The target is 3-dehydroquinate dehydratase from Spirochaetota.

Target sequence: MKKIHIVNGPNISHLHLREPEYYKNISLVDIENALNEFIIAKHFTNIDLAFFQSNSEGDIIKYLLDNLSNLDALIINPAAYSHYSLAISDTLAILKNQNKVIAEVHISNIFGREEDRKVSITAKYADIIIIGAGVEGYKLALEYISER

Starting nanobody, numbered sequentially along its chain: QVQLQESGGGLVQAGGSLRLSCAASGNGAIFLLMGWYRQAPGKERELVASILIDGSTNYADSVKGRFTISRDNAKNTVYLQMNSLKPEDTAVYYCAARVYRRLSSGNIRGAYRFYWGQGTQVTVSS

Predicted starting complex, target first:
Amino acid sequence: MKKIHIVNGPNISHLHLREPEYYKNISLVDIENALNEFIIAKHFTNIDLAFFQSNSEGDIIKYLLDNLSNLDALIINPAAYSHYSLAISDTLAILKNQNKVIAEVHISNIFGREEDRKVSITAKYADIIIIGAGVEGYKLALEYISER
Amino acid sequence: QVQLQESGGGLVQAGGSLRLSCAASGNGAIFLLMGWYRQAPGKERELVASILIDGSTNYADSVKGRFTISRDNAKNTVYLQMNSLKPEDTAVYYCAARVYRRLSSGNIRGAYRFYWGQGTQVTVSS
Repeated sequence: MKKIHIVNGPNISHLHLREPEYYKNISLVDIENALNEFIIAKHFTNIDLAFFQSNSEGDIIKYLLDNLSNLDALIINPAAYSHYSLAISDTLAILKNQNKVIAEVHISNIFGREEDRKVSITAKYADIIIIGAGVEGYKLALEYISER
Repeated sequence: QVQLQESGGGLVQAGGSLRLSCAASGNGAIFLLMGWYRQAPGKERELVASILIDGSTNYADSVKGRFTISRDNAKNTVYLQMNSLKPEDTAVYYCAARVYRRLSSGNIRGAYRFYWGQGTQVTVSS
């Protein structure tokens, strides 16, 4: 049984209110449906998914630490926290020290955006980084994890 | 909290028929996929048939044309009609479900998991 957690940071629950040129009216439900449809289509009966979204840096940290023994892999879109959160990055270091697989996902191409978005502090501990693929980025991360 | 209760297994002669039922329950659970797997002694568990909440079906090649899966979404019950049974169909048949639960209370949480029944024996004598 492989336990995969999908964690989304600030404002990912309200992408329909964000810049449409970057997010194309994507919702959390679209992400969840795409991942579960992929699992069903692949007949992966050994994969459990858990979804968590928070705008709070502290709640993301608490969630990851509380689930440390019940998490084999993490797909994380830290959103804005990607660019400056040493606190989340330090938590990802703990996961890496526990041999967890970490995939970082960004819906938009962050290199085509503001200068402050072109750096990912959290990427240091990611095994794979997927940028600019929209919802498909989550599916690619899941596919990568399912083969490990 | 999620429970899958199989019924309808038993002993049948080759060429005969059986109908398996699996009733699913669970507060706040949505049963996205329901289906049947089987395991013969010394073999790995294999998919027999599955059905999505929208009615879309999938069958193992070994049972196509002989087995029919259906579901009653109001009762969260899945059925497997097994016709033209063969000795190689002898196995323990397990009900399985892919289950969604969502909780929204400030932070958003959801879970998608597989659940399994206890199994029901099907024995096809020659």

All structures and outcomes here are computed, so every statement about binding is a prediction rather than a measurement.

## Mutant 1

Q: In the binder's CDR3, Arg109 rests against the target's Phe52. Tyr112 contacts the target's Glu32, Asn36 and Phe51 and pairs its backbone with Leu49. What does Arg109Gly + Tyr112Arg do?

A: The predicted loss is large, and the binder cannot be placed reliably. Glycine may loosen the loop, or arginine may suit this partly hydrophobic patch poorly.

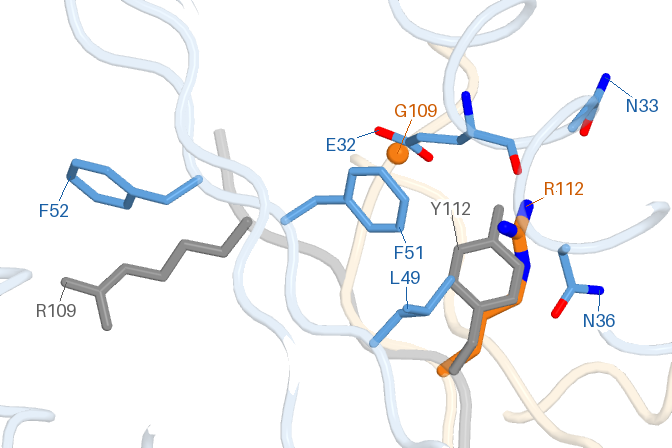
Arg109Gly + Tyr112Arg on the earlier pose, near target Glu32, Asn36, Phe51 and Phe52, with old side chains gray, new ones orange and target residues blue. Each close-up shows one of several predicted models, with close polar atoms joined by dashes; some don't hold up in repeat predictions, and the text doesn't count them.

## Mutant 2

Q: The binder's Arg113 lies against Asp48 on a target strand. How does Arg113Phe fare?

A: It is predicted to be harmless, and the starting design remains the running best. Phenylalanine also lies against Asp48, which suggests that a positive charge is not essential here.

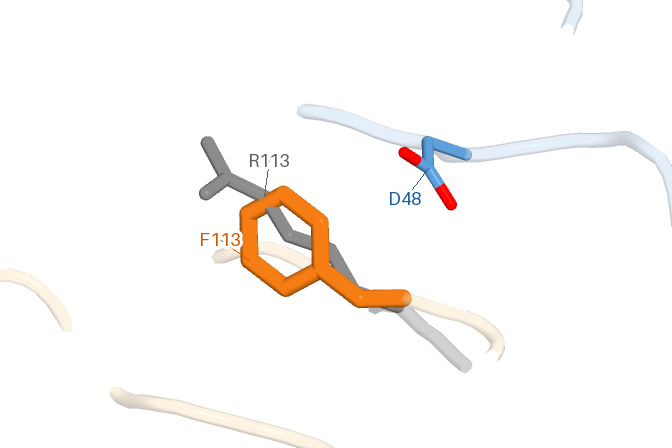
Arg113Phe beside target Asp48.

## Mutant 3

Q: The binder's Arg102 forms a salt bridge with the target's helical Glu32, while Ile108 touches target Leu28 and pairs its backbone with Gln53. What follows from Arg102Asp + Ile108Ser?

A: Predicted binding is about the same, so neither swap is kept. Asp102 finds no lasting partner, and Ser108 only grazes the target's Phe51, Phe52 and Tyr63. The binder's Arg109 takes over the salt bridge and the Leu28 contact, which may compensate.

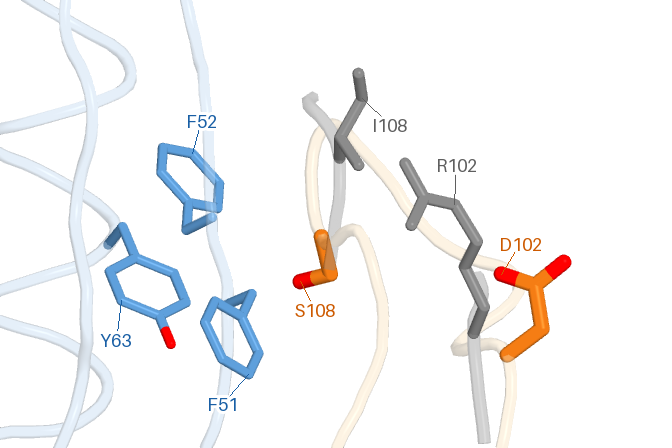
Arg102Asp + Ile108Ser, with the old binder laid onto the new pose, near target Phe51, Phe52 and Tyr63.

## Mutant 4

Q: The binder's Arg109 contacts target Phe52, and its Phe114 sits against Thr45 in a target loop. What about Arg109Ser + Phe114Tyr?

A: This mutant is predicted to bind far more weakly, with no dependable pose. Shortening residue 109 or adding a hydroxyl at 114 could each be responsible.

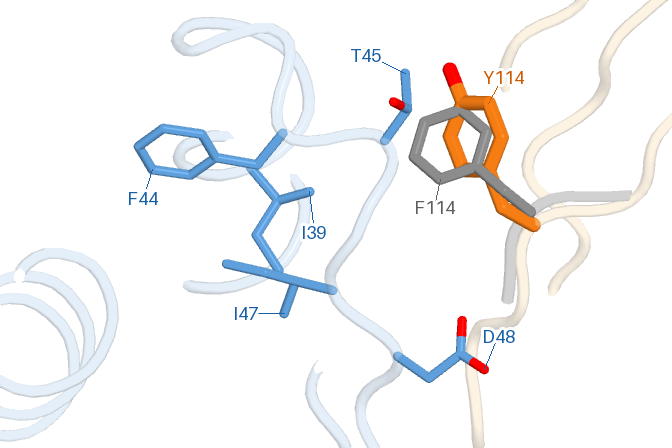
Phe114Tyr on the earlier pose, near target Ile39, Phe44, Thr45 and Ile47.

## Mutant 5

Q: What happens with Phe114Arg alone, which replaces the binder's ring against target Thr45?

A: The swap is predicted to be very harmful, and the placement becomes uncertain. The target's nearby Ile39, Phe44 and Ile47 are hydrophobic, so a charged group is probably unwelcome.

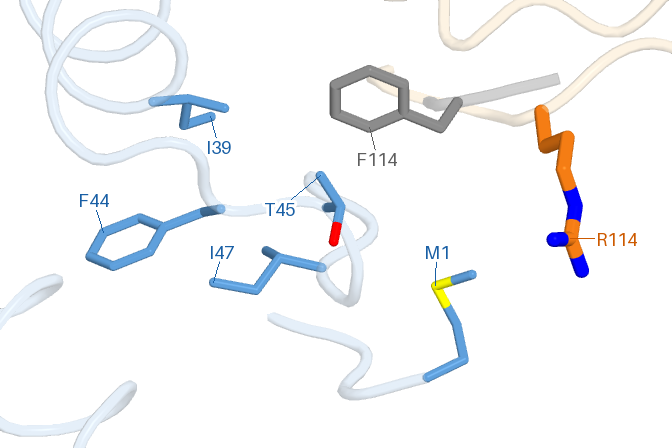
Phe114Arg near target Ile39, Phe44, Thr45 and Ile47.

## Mutant 6

Q: Arg113Gln + Phe114Leu changes the binder residues that touch target Asp48 and Thr45, respectively. What is the result?

A: It is a predicted loss, without a trustworthy pose. Leucine stays hydrophobic but may fill the space less well than a ring in this design, though the glutamine could also be the cause.

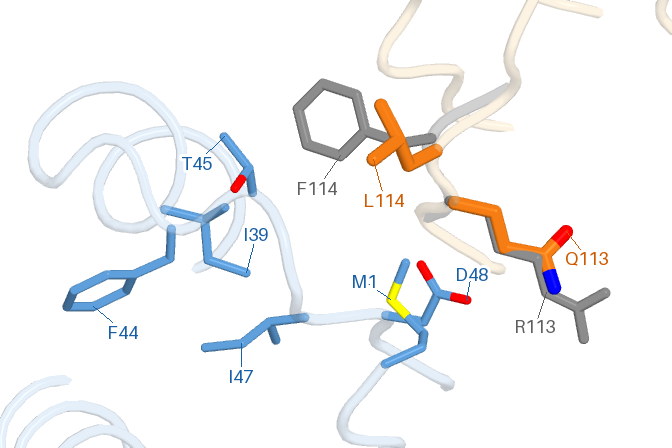
Arg113Gln + Phe114Leu near target Phe44, Thr45 and Asp48.

## Mutant 7

Q: The binder's Arg102 bridges to target Glu32, and Phe114 meets target Thr45. How does Arg102His + Phe114Thr compare?

A: Weaker binding is predicted, and no clear pose emerges. Since Arg102 was dispensable in mutant 3, the small, polar threonine is the likelier cause, although it is not tested alone.

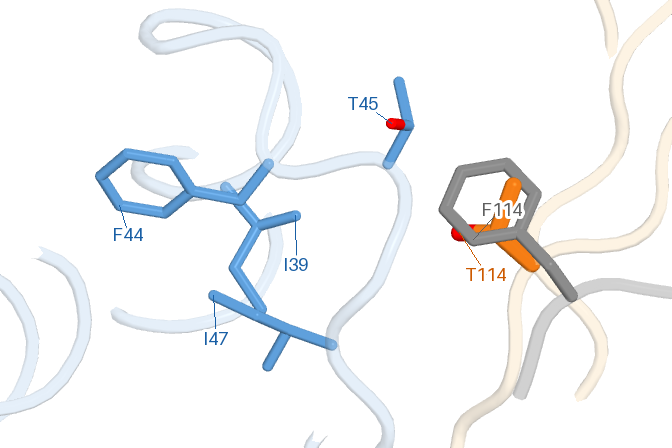
Phe114Thr near target Ile39, Phe44, Thr45 and Ile47.

## Mutant 8

Q: What does Arg113Thr do, where the binder's arginine lies against target Asp48?

A: It is predicted to be helpful, and Thr113 enters the running best. Threonine still touches Asp48, so the contacts do not explain the gain. Its branched side chain favors extended backbones and may steady CDR3 along the target strand.

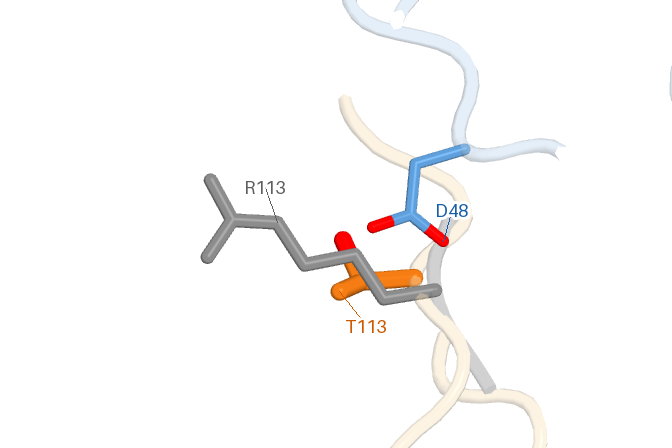
Arg113Thr beside target Asp48.

## Mutant 9

Q: The binder's Arg98 touches target Ile39 and hydrogen-bonds to Asn36 and the Ile47 backbone. Its Asn107 rests on target Phe52 and hydrogen-bonds to Ser54 and Asp59. What comes of Arg98Met + Asn107His?

A: A large predicted loss follows, and the binder's position is unresolved. Methionine cannot reproduce arginine's hydrogen bonds, and histidine may fit poorly where asparagine sat. Either could account for it.

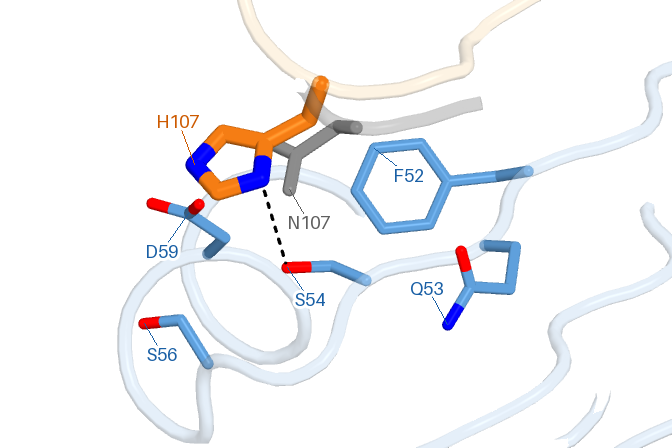
Asn107His near target Phe52, Ser54 and Asp59.

## Mutant 10

Q: In the running best, the binder's Arg102 no longer has a consistent target contact. What is the effect of Arg102Tyr?

A: The mutant is predicted to bind more weakly. Tyrosine has no consistent contact either, so the interface offers no explanation. An effect on the loop's shape is possible.

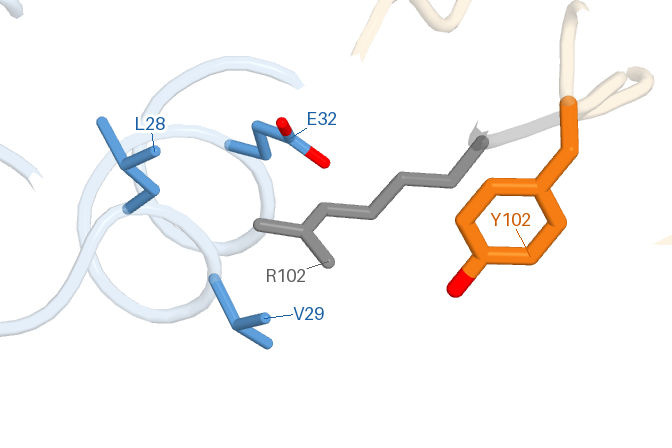
Arg102Tyr near target Leu28, Val29 and Glu32.

## Mutant 11

Q: The binder's Ile108 touches target Leu28 and pairs with the Gln53 backbone. Its Tyr112 covers target Glu32, Asn36 and Phe51, hydrogen-bonds to Asn33 and pairs with the Leu49 backbone. How does Ile108Asn + Tyr112Gly fare?

A: The pair is a predicted gain, and both swaps join the running best. Asn108 only brushes the target, while Gly112 keeps the Leu49 pairing. The binder's Leu32 now reaches target Asn36 and Ile40, and its Tyr100 reaches Phe51. Removing the bulky ring may let these neighbors settle closer, but neither swap is isolated.

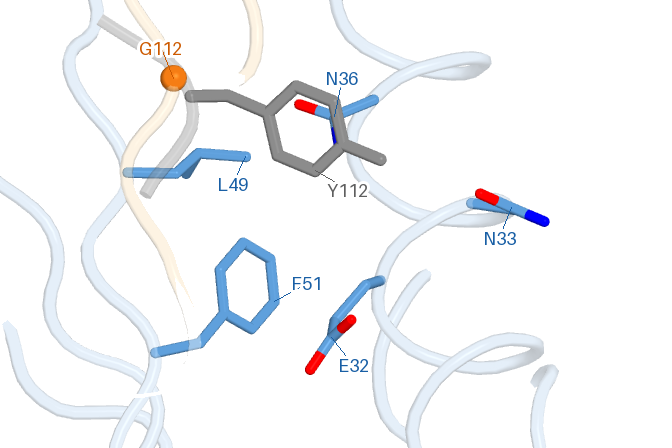
Tyr112Gly near target Glu32, Asn36, Leu49 and Phe51.

## Mutant 12

Q: The binder's Gly112 meets target Leu49 only through its backbone. What does Gly112Thr do?

A: Tighter binding is predicted, making this the running best. Threonine keeps the backbone bond and adds contact with the target's Asn36 and Leu49. The binder's Arg98 gains a salt bridge to target Asp48 and a bond to the Phe44 backbone. A compact, branched side chain probably fills the gap and stiffens the strand.

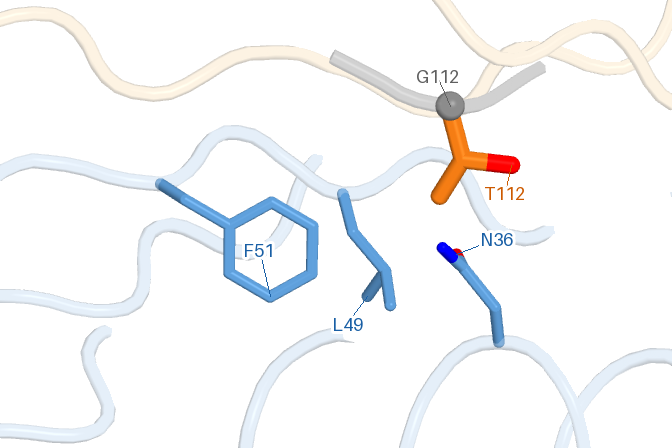
Gly112Thr near target Asn36, Leu49 and Phe51.

## Mutant 13

Q: The binder's Thr113 touches target Asp48, while Phe114 rests on Thr45 and bonds to Asp48 through its backbone. What about Thr113Arg + Phe114Leu?

A: Together they are predicted to be harmless, and the running best stands. Both Asp48 contacts persist, and Leu114 shifts to the target's Met1, Phe44 and Asn46. The binder's Leu33 and Tyr37 also reach Phe44, perhaps offsetting Arg98's loss of its newly gained bonds.

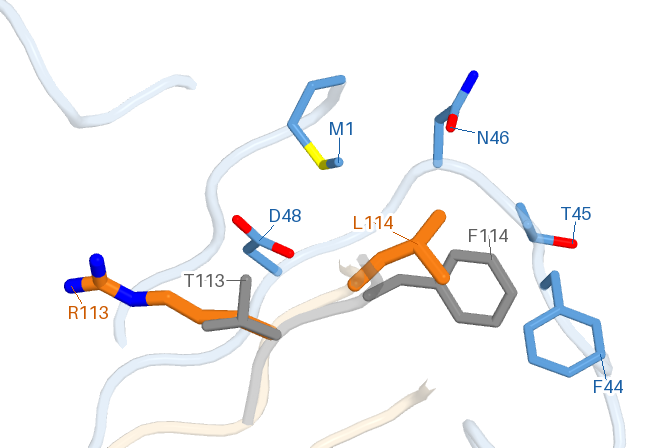
Thr113Arg + Phe114Leu near target Met1, Phe44, Asn46 and Asp48.

## Mutant 14

Q: The binder's Arg109 now spans target Leu28 and Phe51 to Gln53, with a salt bridge to Glu32. Its Ala111 skims target Leu49 to Phe51. What follows from Arg109Glu + Ala111Thr?

A: Predicted binding hardly changes, and neither swap is kept. Glu109 touches only target Phe52, and Thr111 meets Ala50. The binder's Asn108 picks up target Leu28 and Gln53, which may explain why the charge reversal is tolerated.

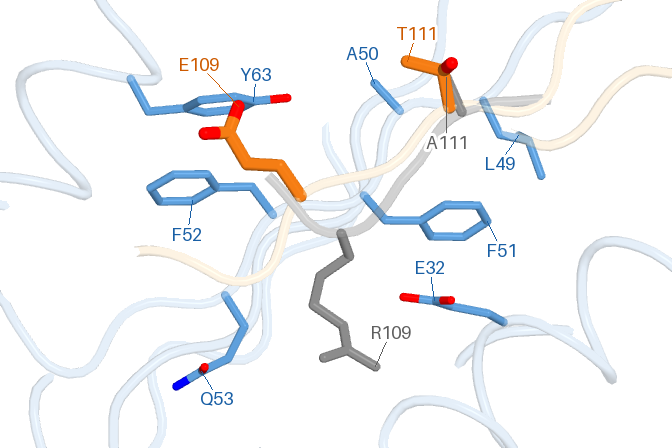
Arg109Glu + Ala111Thr near target Glu32, Ala50 and Phe52.

## Mutant 15

Q: The binder's Leu33 in CDR1 and Asn58 in CDR2 lightly touch target Ile40 and His43, respectively. Arg109 bridges to target Glu32 and lies along the strand, where Gly110 pairs with the Phe51 backbone. How does Leu33Met + Asn58Asp + Arg109Tyr + Gly110Ser compare?

A: The set is predicted to be helpful and becomes the running best. Met33 settles against target Ile40, and Asp58 hydrogen-bonds to His43. Tyr109 meets the target's aromatic Phe52 and Tyr63, while Ser110 keeps the backbone pairing and hydrogen-bonds to Glu32. Each match is chemically plausible, but none can be credited alone.

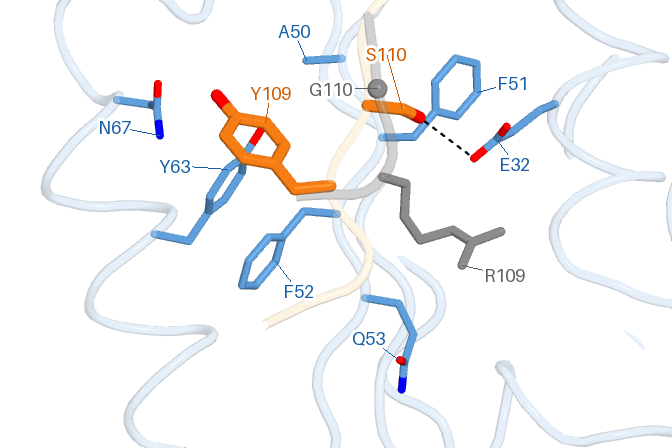
Arg109Tyr + Gly110Ser near target Glu32, Phe51, Phe52 and Tyr63.

## The overall best

Mutant 15 is predicted to bind far more tightly than the starting design, with a confidently modelled interface. It carries Leu33Met + Asn58Asp + Ile108Asn + Arg109Tyr + Gly110Ser + Tyr112Thr + Arg113Thr.

Final sequence: QVQLQESGGGLVQAGGSLRLSCAASGNGAIFLMMGWYRQAPGKERELVASILIDGSTDYADSVKGRFTISRDNAKNTVYLQMNSLKPEDTAVYYCAARVYRRLSSGNNYSATTFYWGQGTQVTVSS

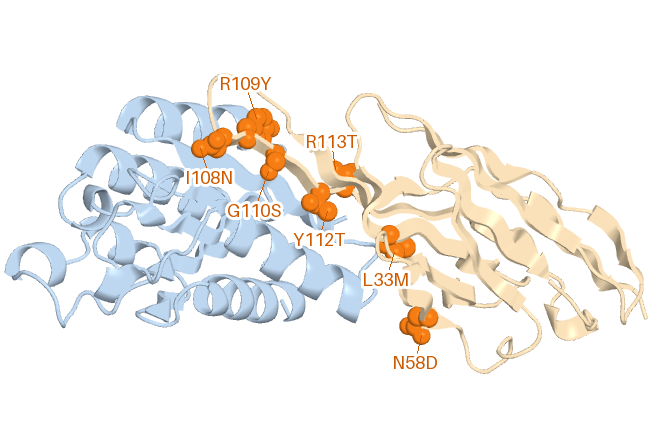
The final complex, with the target pale blue, the binder pale orange and side chains that differ from the start as orange spheres.

## What this target wants

The predictions favor a CDR3 that runs along the target's strand, with binder residues 108, 110 and 112 pairing with the backbone of Gln53, Phe51 and Leu49. Threonine at binder positions 112 and 113 has the clearest support, each from a single swap.

Around that strand, the favored design keeps Arg98 reaching target Asp48 and nearby backbone, and Phe114, Tyr37 and Trp116 against target Thr45. Hydrophobic binder residues 32, 33 and 52 cover target Ile40. Tyr109 by the target's aromatic rings, Ser110 by Glu32 and Asp58 by His43 are supported only as part of a group. Positive charge appears optional at binder positions 102, 109 and 113.

The predictions argue most clearly against arginine at binder position 114, and also against tyrosine at 102. Polar replacements at 114, very small residues at 109, arginine at 112 and replacing Arg98 or Asn107 deserve caution, although those predicted losses come from paired swaps.